Designing an antibody against a nematode phosphohistidine phosphatase

The target was the 14 kDa phosphohistidine phosphatase of Plectus sambesii: MDSVENVDIDGSGKFKYILIKVTDKTGKDSKFIVRGYGRCEFHDKIMEEVTSALGDKYTLDCVGGGKIVHHPDKKQMAVFGESQGFGQADHAKSIEILKKRYPDYSFSQEEAKE

The starting antibody Fv, numbered sequentially along each chain, was: VH: EVQLVQSGAEVKKPGASVKVSCKASGYTFTNFYMYWVRQAPGQGLEWIGEIFPRNGETNFNEKFKSRATLTVDTSTSTAYLELSSLRSEDTAVYYCARLGGHSYWGQGTLVTVSS VL: DIQMTQSPSSLSASVGDRVTITCKASQNVDTLVAWFQQKPGKAPKGLIYSAKLLQSGVPSRFSGSGSGTDFTLTISSLQPEDFATYYCQQYFSRPLTFGQGTKVEIK

The predicted pose of the binder on its target:
């Protein structure tokens, strides 16, 4: 399980993301991971890529989605919205995970209206 | 809209097998687990197992693992539950469902097992 | 396996009442709890996922709360169409498990 990155997201910009529960094949060890890429037009494309990378070794459950706006120059992230197909992720949970990777960032669950 | 449409009611004798179908529409079938859940008369809901249509991987409730088979046909977006060696206590409504977020349920298939 | 225990098993209430149903998990299930409504002869209908998020089309009088082991479904003002059986369900770990159900009846 330690070889699975907790966070893999684009380094900047606005993109779709999903929150995934990763469980080893014994069912006894699990964690949540965050994945999001601007190259993926739809949330289910993100899930397809993660399943291709990890699905042979782990059971993967998407537990919701949304969007991230990543401002590395200001050390800020907004984490908000939902996936049509997967529903809304628990963004507080996603932020908890992101804070460990980006400990000096400020986070919000709202994008400025635009 | 997401729809799960199941095959019709079945009457079986003990020892027989039954195969229930569940046709999905309105979403990308290969991206979500399909769950199977049953409900005996007057009882609660019981998870049987699940299948991931992209790769056919399954997980089962140990209670059913030796008698249940889950399959999919991705070309028709259809999932199947087969339950063998039927007993009278297998009389129940059998549901297919998409769970773990927004949930969607089939209409249910009554399977009656009697002599 | 994670046991989900609902309270109460049944209750009687009047239209307009505030109704609270609780669900206790035998182990930590994080926020991965769903609530379902079922009327006689019908399939279950999803109400709440992730402990607190309403499924699309569910009236706002339904709300959910909790994390870890203790979860609550609340109906703020009971309507005639809300008389049904309610189930909680954890999807944190396999096997997926349901509470035994809470029947809400007309007083």
């Amino acid at each position: 399980m330690d070889s699975v990155e907790n966070v893999d997201i684009d380094g900047s910009g606005k993109f779709k993301y999903i929150l995934i529960k990763v469980t080893d094949k014994t069912g006894k060890d699990s964690k949540f991971i965050v994945r999001g890429y601007g190259r993926c037009e739809f949330h289910d494309k993100i899930m397809e890529e993660v399943t291709s990378a990890l699905g042979d070794k782990y059971t993967l459950d998407c537990v919701g989605g949304g969007k991230i706006v990543h401002h590395p120059d200001k050390k800020q992230m907004a984490v908000f919205g939902e996936s049509q197909g997967f529903g809304q992720a628990d963004h507080a949970k996603s932020i908890e995970i992101l804070k460990k990777r980006y400990p000096d960032y400020s986070f919000s669950q709202e994008e400025a209206k635009e | 809209e997401v729809q799960l449409v199941q095959s019709g009611a079945e009457v079986k004798k003990p020892g027989a097998s039954v195969k229930v179908s569940c046709k999905a529409s309105g979403y990308t079938f290969t991206n979500f687990y399909m769950y199977w859940v049953r409900q005996a008369p007057g009882q609660g809901l019981e998870w049987i197992g699940e299948i991931f249509p992209r790769n056919g991987e399954t997980n089962f409730n140990e209670k059913f693992k030796s008698r249940a088979t889950l399959t999919v046909d991705t070309s028709t977006s259809t999932a199947y539950l087969e339950l063998s060696s039927l007993r009278s206590e297998d009389t129940a409504v059998y549901y297919c469902a998409r769970l773990g977020g927004h949930s969607y349920w089939g209409q249910g298939t009554l399977v009656t097992v009697s002599s | 396996d994670i046991q989900m225990t609902q309270s109460p098993s049944s209750l009687s209430a009047s239209v307009g009442d505030r109704v609270t149903i609780t669900c206790k998990a035998s182990q930590n299930v994080d926020t991965l709890v769903a609530w379902f409504q079922q009327k006689p002869g019908k399939a279950p209908k999803g109400l709440i996922y992730s402990a607190k998020l309403l499924q699309s089309g569910v009236p706002s009088r339904f709300s959910g709360s909790g994390s870890g082991t203790d979860f609550t479904l609340t109906i703020s003002s009971l309507q005639p169409e809300d008389f049904a059986t309610y189930y909680c369900q954890q999807y944190f770990s396999r096997p997926l498990t349901f509470g035994q159900g809470t029947k809400v009846e007309i007083k």

Every structure and every effect on binding described here was computed, not measured.

The first variant carried light-chain L32Y, and the modelled interface deteriorated sharply. Leu32 had rested against the target's Lys21, Phe32 and Val63, but with tyrosine there the antibody could not be placed reliably. The larger ring may have crowded the site. The starting design remained the baseline.

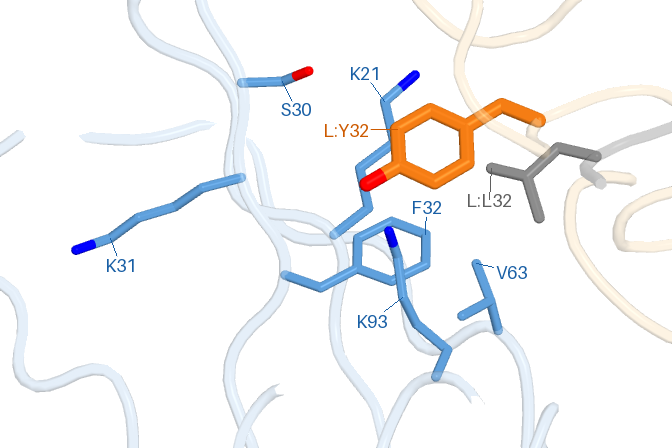
Light-chain L32Y near target Lys21, Phe32 and Val63, with the old side chain in gray, the new one in orange and target residues in blue. Here and below, any dashes link polar atoms that lie close in one sampled model; only those that persist from model to model count as bonds in the text.

Light-chain S93D was predicted to boost binding greatly. Ser93 had only brushed the target's Lys21, and Asp93 merely grazed Lys21 and Gly27. A negative charge near a lysine could be favorable, but no salt bridge appeared, and the contacts did not explain so large a gain. This variant became the baseline.

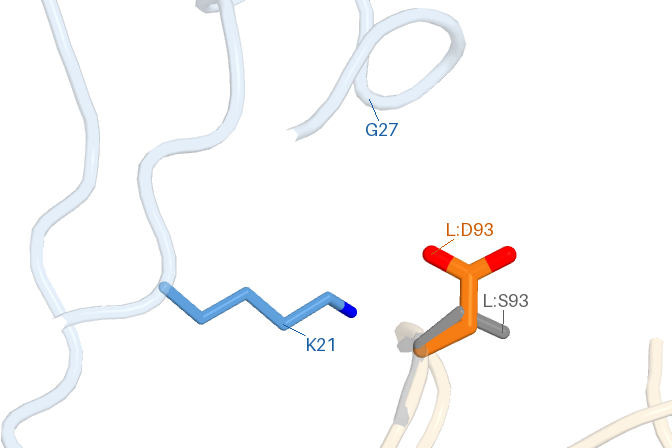
Light-chain S93D with target Lys21 and Gly27.

With heavy-chain R54F, N55S and L99R together, the modelled interface improved. Phe54 gave up the arginine's salt bridge to target Glu48 but still lay against Glu48 and Thr51 on a helix. Ser55 lost a faint touch on target Gly55. Arg99 formed a salt bridge with target Asp61, where leucine had made no lasting contact. Heavy-chain Asn31 also gained a hydrogen bond to Glu48, and heavy-chain Gly101 a backbone-to-backbone bond with target Phe86. The new charge pair was a plausible contributor, though no edit was tested alone. All three were carried forward.

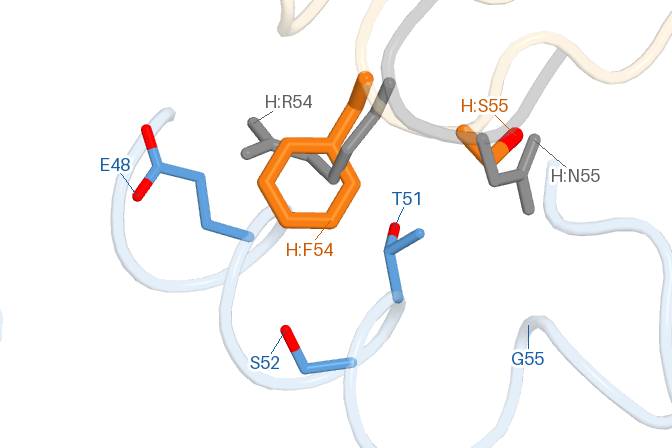
Heavy-chain R54F and N55S with target Glu48, Thr51, Ser52 and Gly55.

Heavy-chain F52Y was predicted to diminish binding severely. Phe52 had sat against Met47 and Thr51 of the target helix. With tyrosine the antibody took a different pose, in which that residue met target Glu82 and hydrogen-bonded to Gln88. The added hydroxyl probably fitted poorly on the original, largely nonpolar patch. The baseline kept phenylalanine.

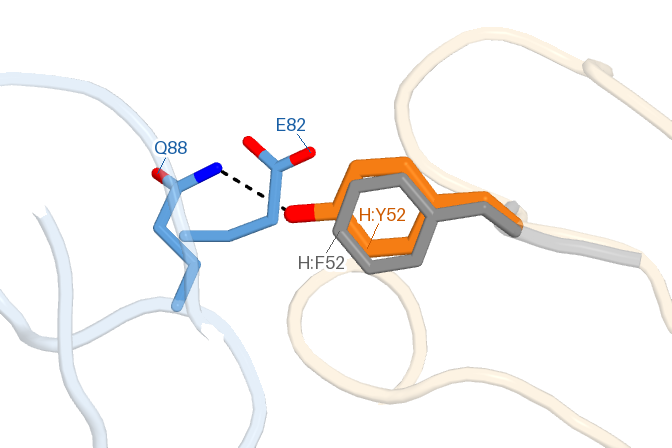
Heavy-chain F52Y with target Glu82 and Gln88, the earlier binder superimposed on the variant's pose.

Next came heavy-chain R98H with light-chain Y49W and R94K, and the modelled interface deteriorated badly. Arg98 had hydrogen-bonded to the backbone of target Gly85. Tyr49, a framework residue, had covered target Gly87 and bonded to the backbone of Gln88, while Arg94 had paired with target Asp61. No dependable pose emerged. Each edit altered the reach or geometry of a polar group, so any could have been responsible, and none was kept.

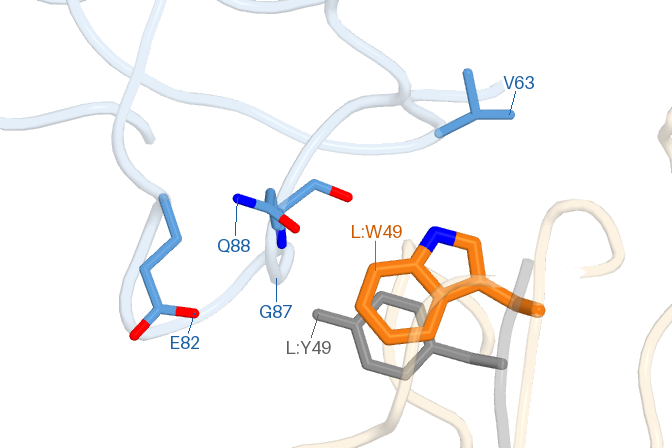
Light-chain Y49W with target Val63, Glu82, Gly87 and Gln88.

Light-chain T31I and S50H were together predicted to boost binding. Ile31 leaned on target Asp90, which threonine had hardly reached. His50 lay against target Val63 and hydrogen-bonded to its backbone, where serine had made no lasting contact. Elsewhere, heavy-chain Asn31 gained a hydrogen bond to target Asp44, and heavy-chain Tyr33 one to the backbone of target Leu60. The larger side chains apparently filled unused space, and the pair entered the baseline.

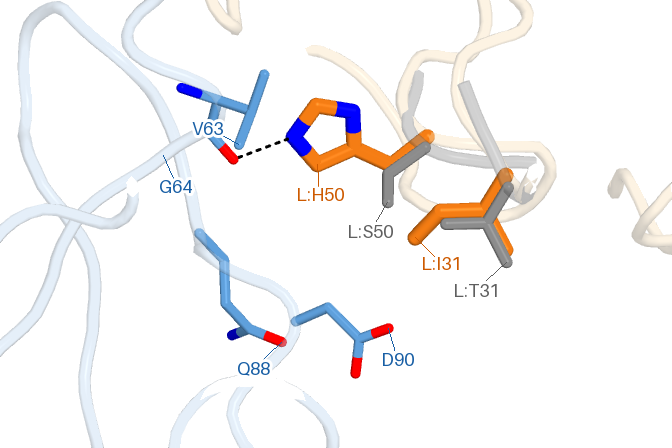
Light-chain S50H and T31I with target Val63, Gly64, Gln88 and Asp90.

When heavy-chain F32I was combined with light-chain L32D, predicted binding diminished greatly. The phenylalanine had spanned target Gly85 and Phe86, whereas isoleucine reached only Phe86. On the light chain, aspartate lost the leucine's hold on target Val63, as might be expected of a charge facing a hydrophobic side chain. Heavy-chain Phe52 and Phe54 also lost part of their contact with the helix. Both edits were dropped.

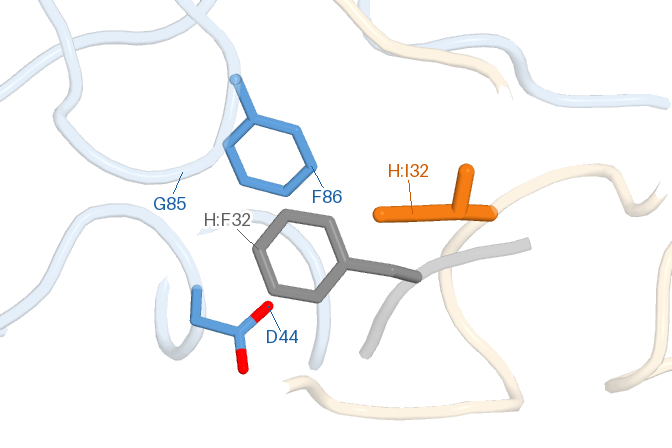
Heavy-chain F32I with target Asp44, Gly85 and Phe86.

Heavy-chain G100Q with light-chain F92W left predicted binding about the same. Gln100 settled against target Phe86, which glycine had only skimmed. Trp92 kept the phenylalanine's contact and backbone hydrogen bond with target Lys21 and extended to target Phe32. However, the heavy chain lost both the Arg99 salt bridge and the Gly101 backbone bond. Gains and losses may have cancelled, and the baseline stood.

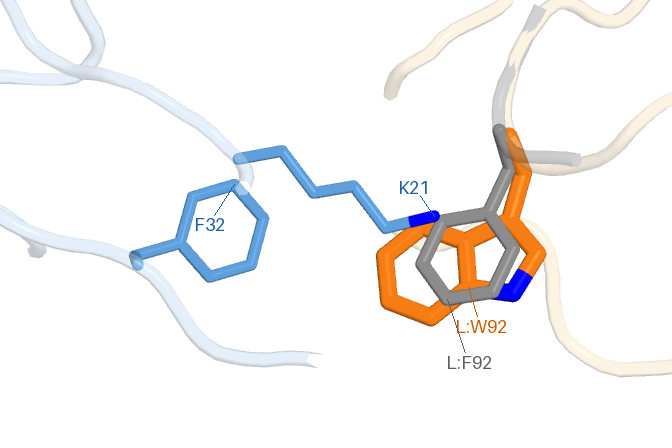
Light-chain F92W with target Lys21 and Phe32.

After heavy-chain T28L and N31L, the modelled interface was essentially no better or worse. Thr28 and Asn31 had both hydrogen-bonded to target Asp44. The leucines instead rested against it, Leu31 also reached Glu48, and heavy-chain Tyr33 lost its bond to Leu60. Nonpolar contact seemed able to stand in for hydrogen bonds at this end of the helix, but the edits were not adopted.

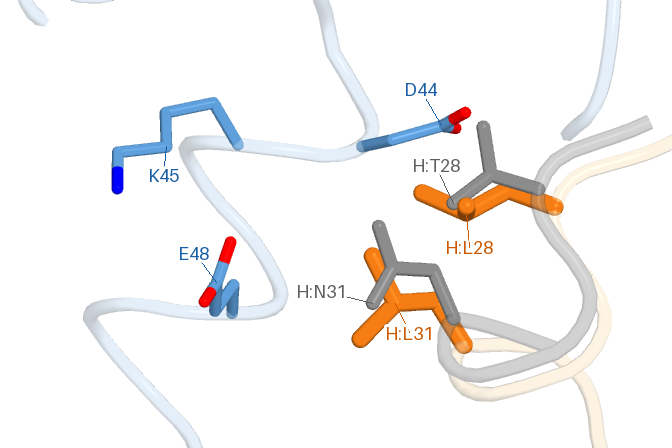
Heavy-chain N31L and T28L with target Asp44, Lys45 and Glu48.

Heavy-chain N31Y and F54A, joined by light-chain Y49L, were predicted to diminish binding markedly. Tyr31 traded the bond to target Asp44 for contact with Met47 and Glu48. Ala54 fell away from Glu48 and Thr51, Leu49 no longer held Gly87 or Gln88, and heavy-chain Phe52 lost Thr51. Removing rings from two separate parts of the interface was a likely cause, though the edits could not be separated. The baseline was unchanged.

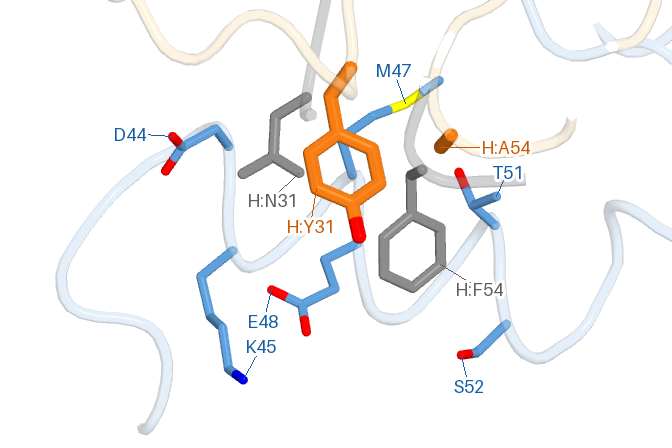
Heavy-chain N31Y and F54A with target Asp44, Lys45, Met47, Glu48, Thr51 and Ser52.

With heavy-chain F54R and light-chain F92L, the modelled interface deteriorated. The restored arginine touched target Glu48 and hydrogen-bonded to Thr51, but did not recover its earlier salt bridge. Leu92 kept the backbone bond to target Lys21 while losing the ring's contact with it, and the heavy-chain Tyr33 bond disappeared. Flat aromatic faces may have suited these sites better, although either edit could have caused the loss. Neither was retained.

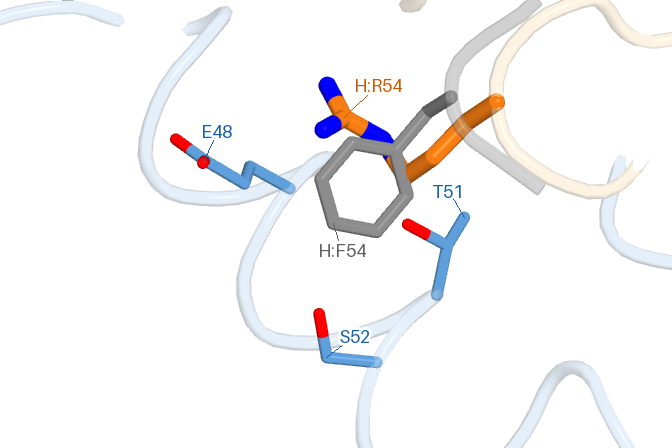
Heavy-chain F54R with target Glu48, Thr51 and Ser52.

A variant with heavy-chain F52S and light-chain I31T and V33L was predicted to diminish binding substantially. Ser52 lost the contacts with target Met47 and Thr51, and the restored Thr31 scarcely reached target Asp90. Light-chain position 33 made no lasting target contact with either side chain. Heavy-chain Phe32 also slipped off Gly85. Alongside the tyrosine result, this suggested that position 52 needed a large, purely nonpolar group, though the other edits may have contributed. The baseline stayed.

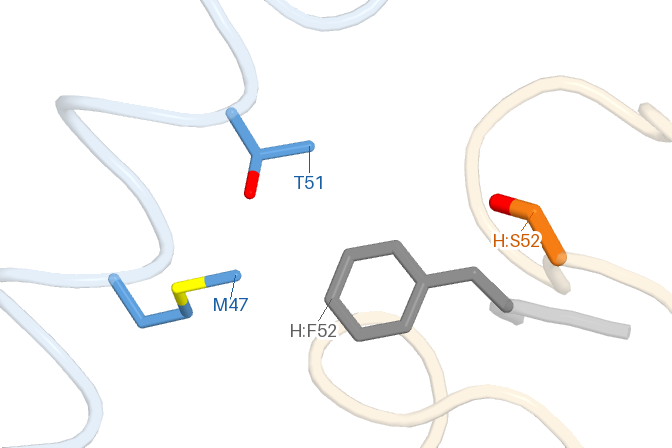
Heavy-chain F52S with target Met47 and Thr51.

Heavy-chain Y33H made little difference to predicted binding. Tyr33 had hydrogen-bonded to the backbone of target Leu60, while the shorter histidine only brushed Leu60 and Asp61. That bond therefore appeared dispensable, and its loss was unlikely to explain the declines in other variants. The baseline kept tyrosine.

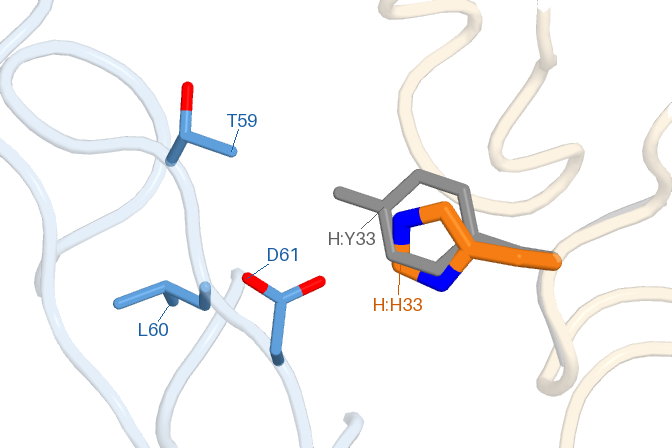
Heavy-chain Y33H with target Thr59, Leu60 and Asp61.

Light-chain L32Y returned, now with light-chain L53Q, and the modelled interface deteriorated steeply. This time Tyr32 found a place against target Phe32 and Val63, and Gln53 replaced the leucine's contact with target Gln88 by a hydrogen bond. Yet light-chain His50 no longer lay against Val63, and light-chain Asp30 lost its salt bridge to target Lys93. The tyrosine may have displaced its neighbors, which would fit its earlier result alone. Both edits were discarded.

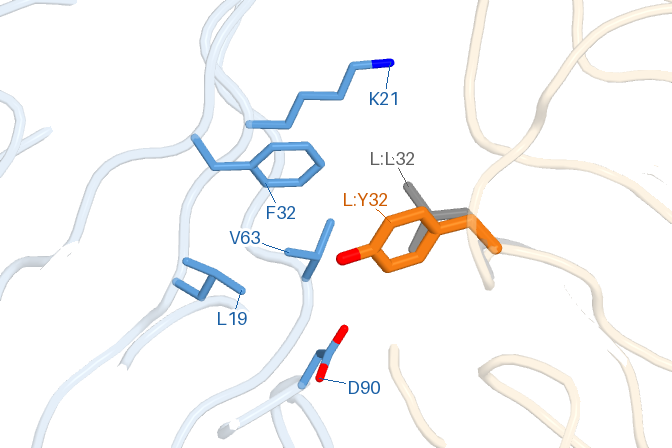
Light-chain L32Y with target Leu19, Lys21, Phe32, Val63 and Asp90.

Light-chain L32I with Y49W was predicted to diminish binding heavily. Leu32 had met target Val63, and Tyr49 had held Gly87 and Gln88, but the variant had no trustworthy pose. Isoleucine branches closer to the backbone than leucine, and tryptophan is bulkier than tyrosine and lacks its hydroxyl. Either change might have spoiled the fit, so the cause was unresolved and the baseline remained.

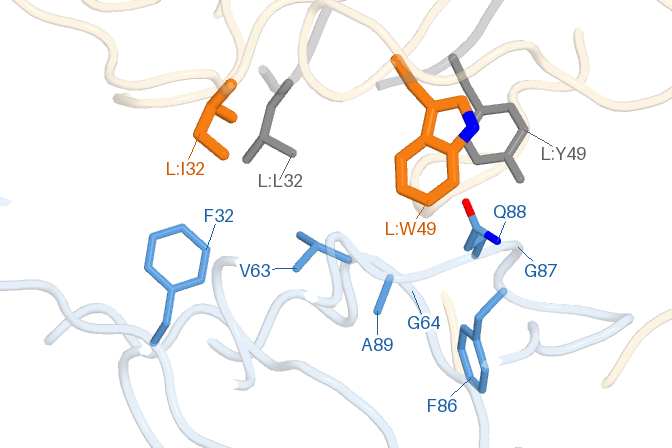
Light-chain Y49W and L32I with target Phe32, Val63, Gly64, Phe86, Gly87, Gln88 and Ala89.

With light-chain Y49A alone, the modelled interface deteriorated greatly. Alanine provided neither the cover over target Gly87 nor the hydrogen bond to the Gln88 backbone, and distant heavy-chain contacts with Leu60 and Met47 were lost too. Glycine leaves the backbone exposed for a ring to lie on, which may explain why tyrosine suited this loop. This edit isolated the importance of Tyr49, and it was not kept.

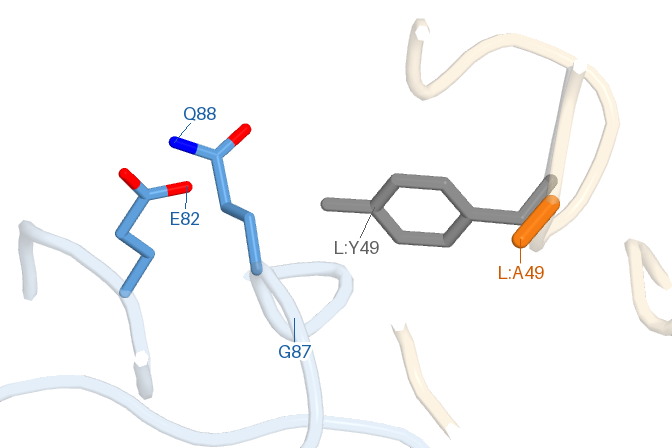
Light-chain Y49A with target Glu82, Gly87 and Gln88.

The best design thus combined heavy-chain R54F, N55S and L99R with light-chain T31I, S50H and S93D. It had a confidently modelled interface and was predicted to bind far better than the start: VH: EVQLVQSGAEVKKPGASVKVSCKASGYTFTNFYMYWVRQAPGQGLEWIGEIFPFSGETNFNEKFKSRATLTVDTSTSTAYLELSSLRSEDTAVYYCARRGGHSYWGQGTLVTVSS VL: DIQMTQSPSSLSASVGDRVTITCKASQNVDILVAWFQQKPGKAPKGLIYHAKLLQSGVPSRFSGSGSGTDFTLTISSLQPEDFATYYCQQYFDRPLTFGQGTKVEIK

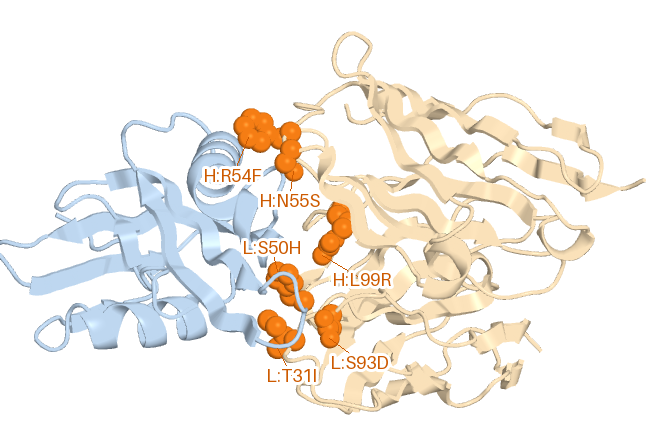
The final complex, with the target in pale blue, the binder in pale orange and side chains that differ from the start as orange spheres.

For this target, the predictions favored aromatic cover on both the helix and the glycine-rich loop. Heavy-chain Phe52 and Phe54 covered helix residues Met47, Glu48 and Thr51, while light-chain Tyr49 and heavy-chain Phe32 lay along the loop from Gly85 to Gln88. At target Val63 they favored light-chain Leu32 and His50, with Ile31 nearby at Asp90, and at target Lys21 a light-chain aromatic at position 92. Single edits gave the clearest support to Phe52, Tyr49, Leu32 and light-chain Asp93, though the benefit of the last remained unexplained.

The favored design also matched charges, with heavy-chain Arg99 and light-chain Arg94 at target Asp61, heavy-chain Glu57 at Lys25, and light-chain Asp30 at Lys93. Heavy-chain Arg98 bonded to the loop backbone. None of these was tested alone. Heavy-chain positions 28, 31 and 33 tolerated some change. The predictions argued against tyrosine at heavy-chain 52 or light-chain 32, against replacing light-chain Tyr49, and against shrinking the rings that covered the helix.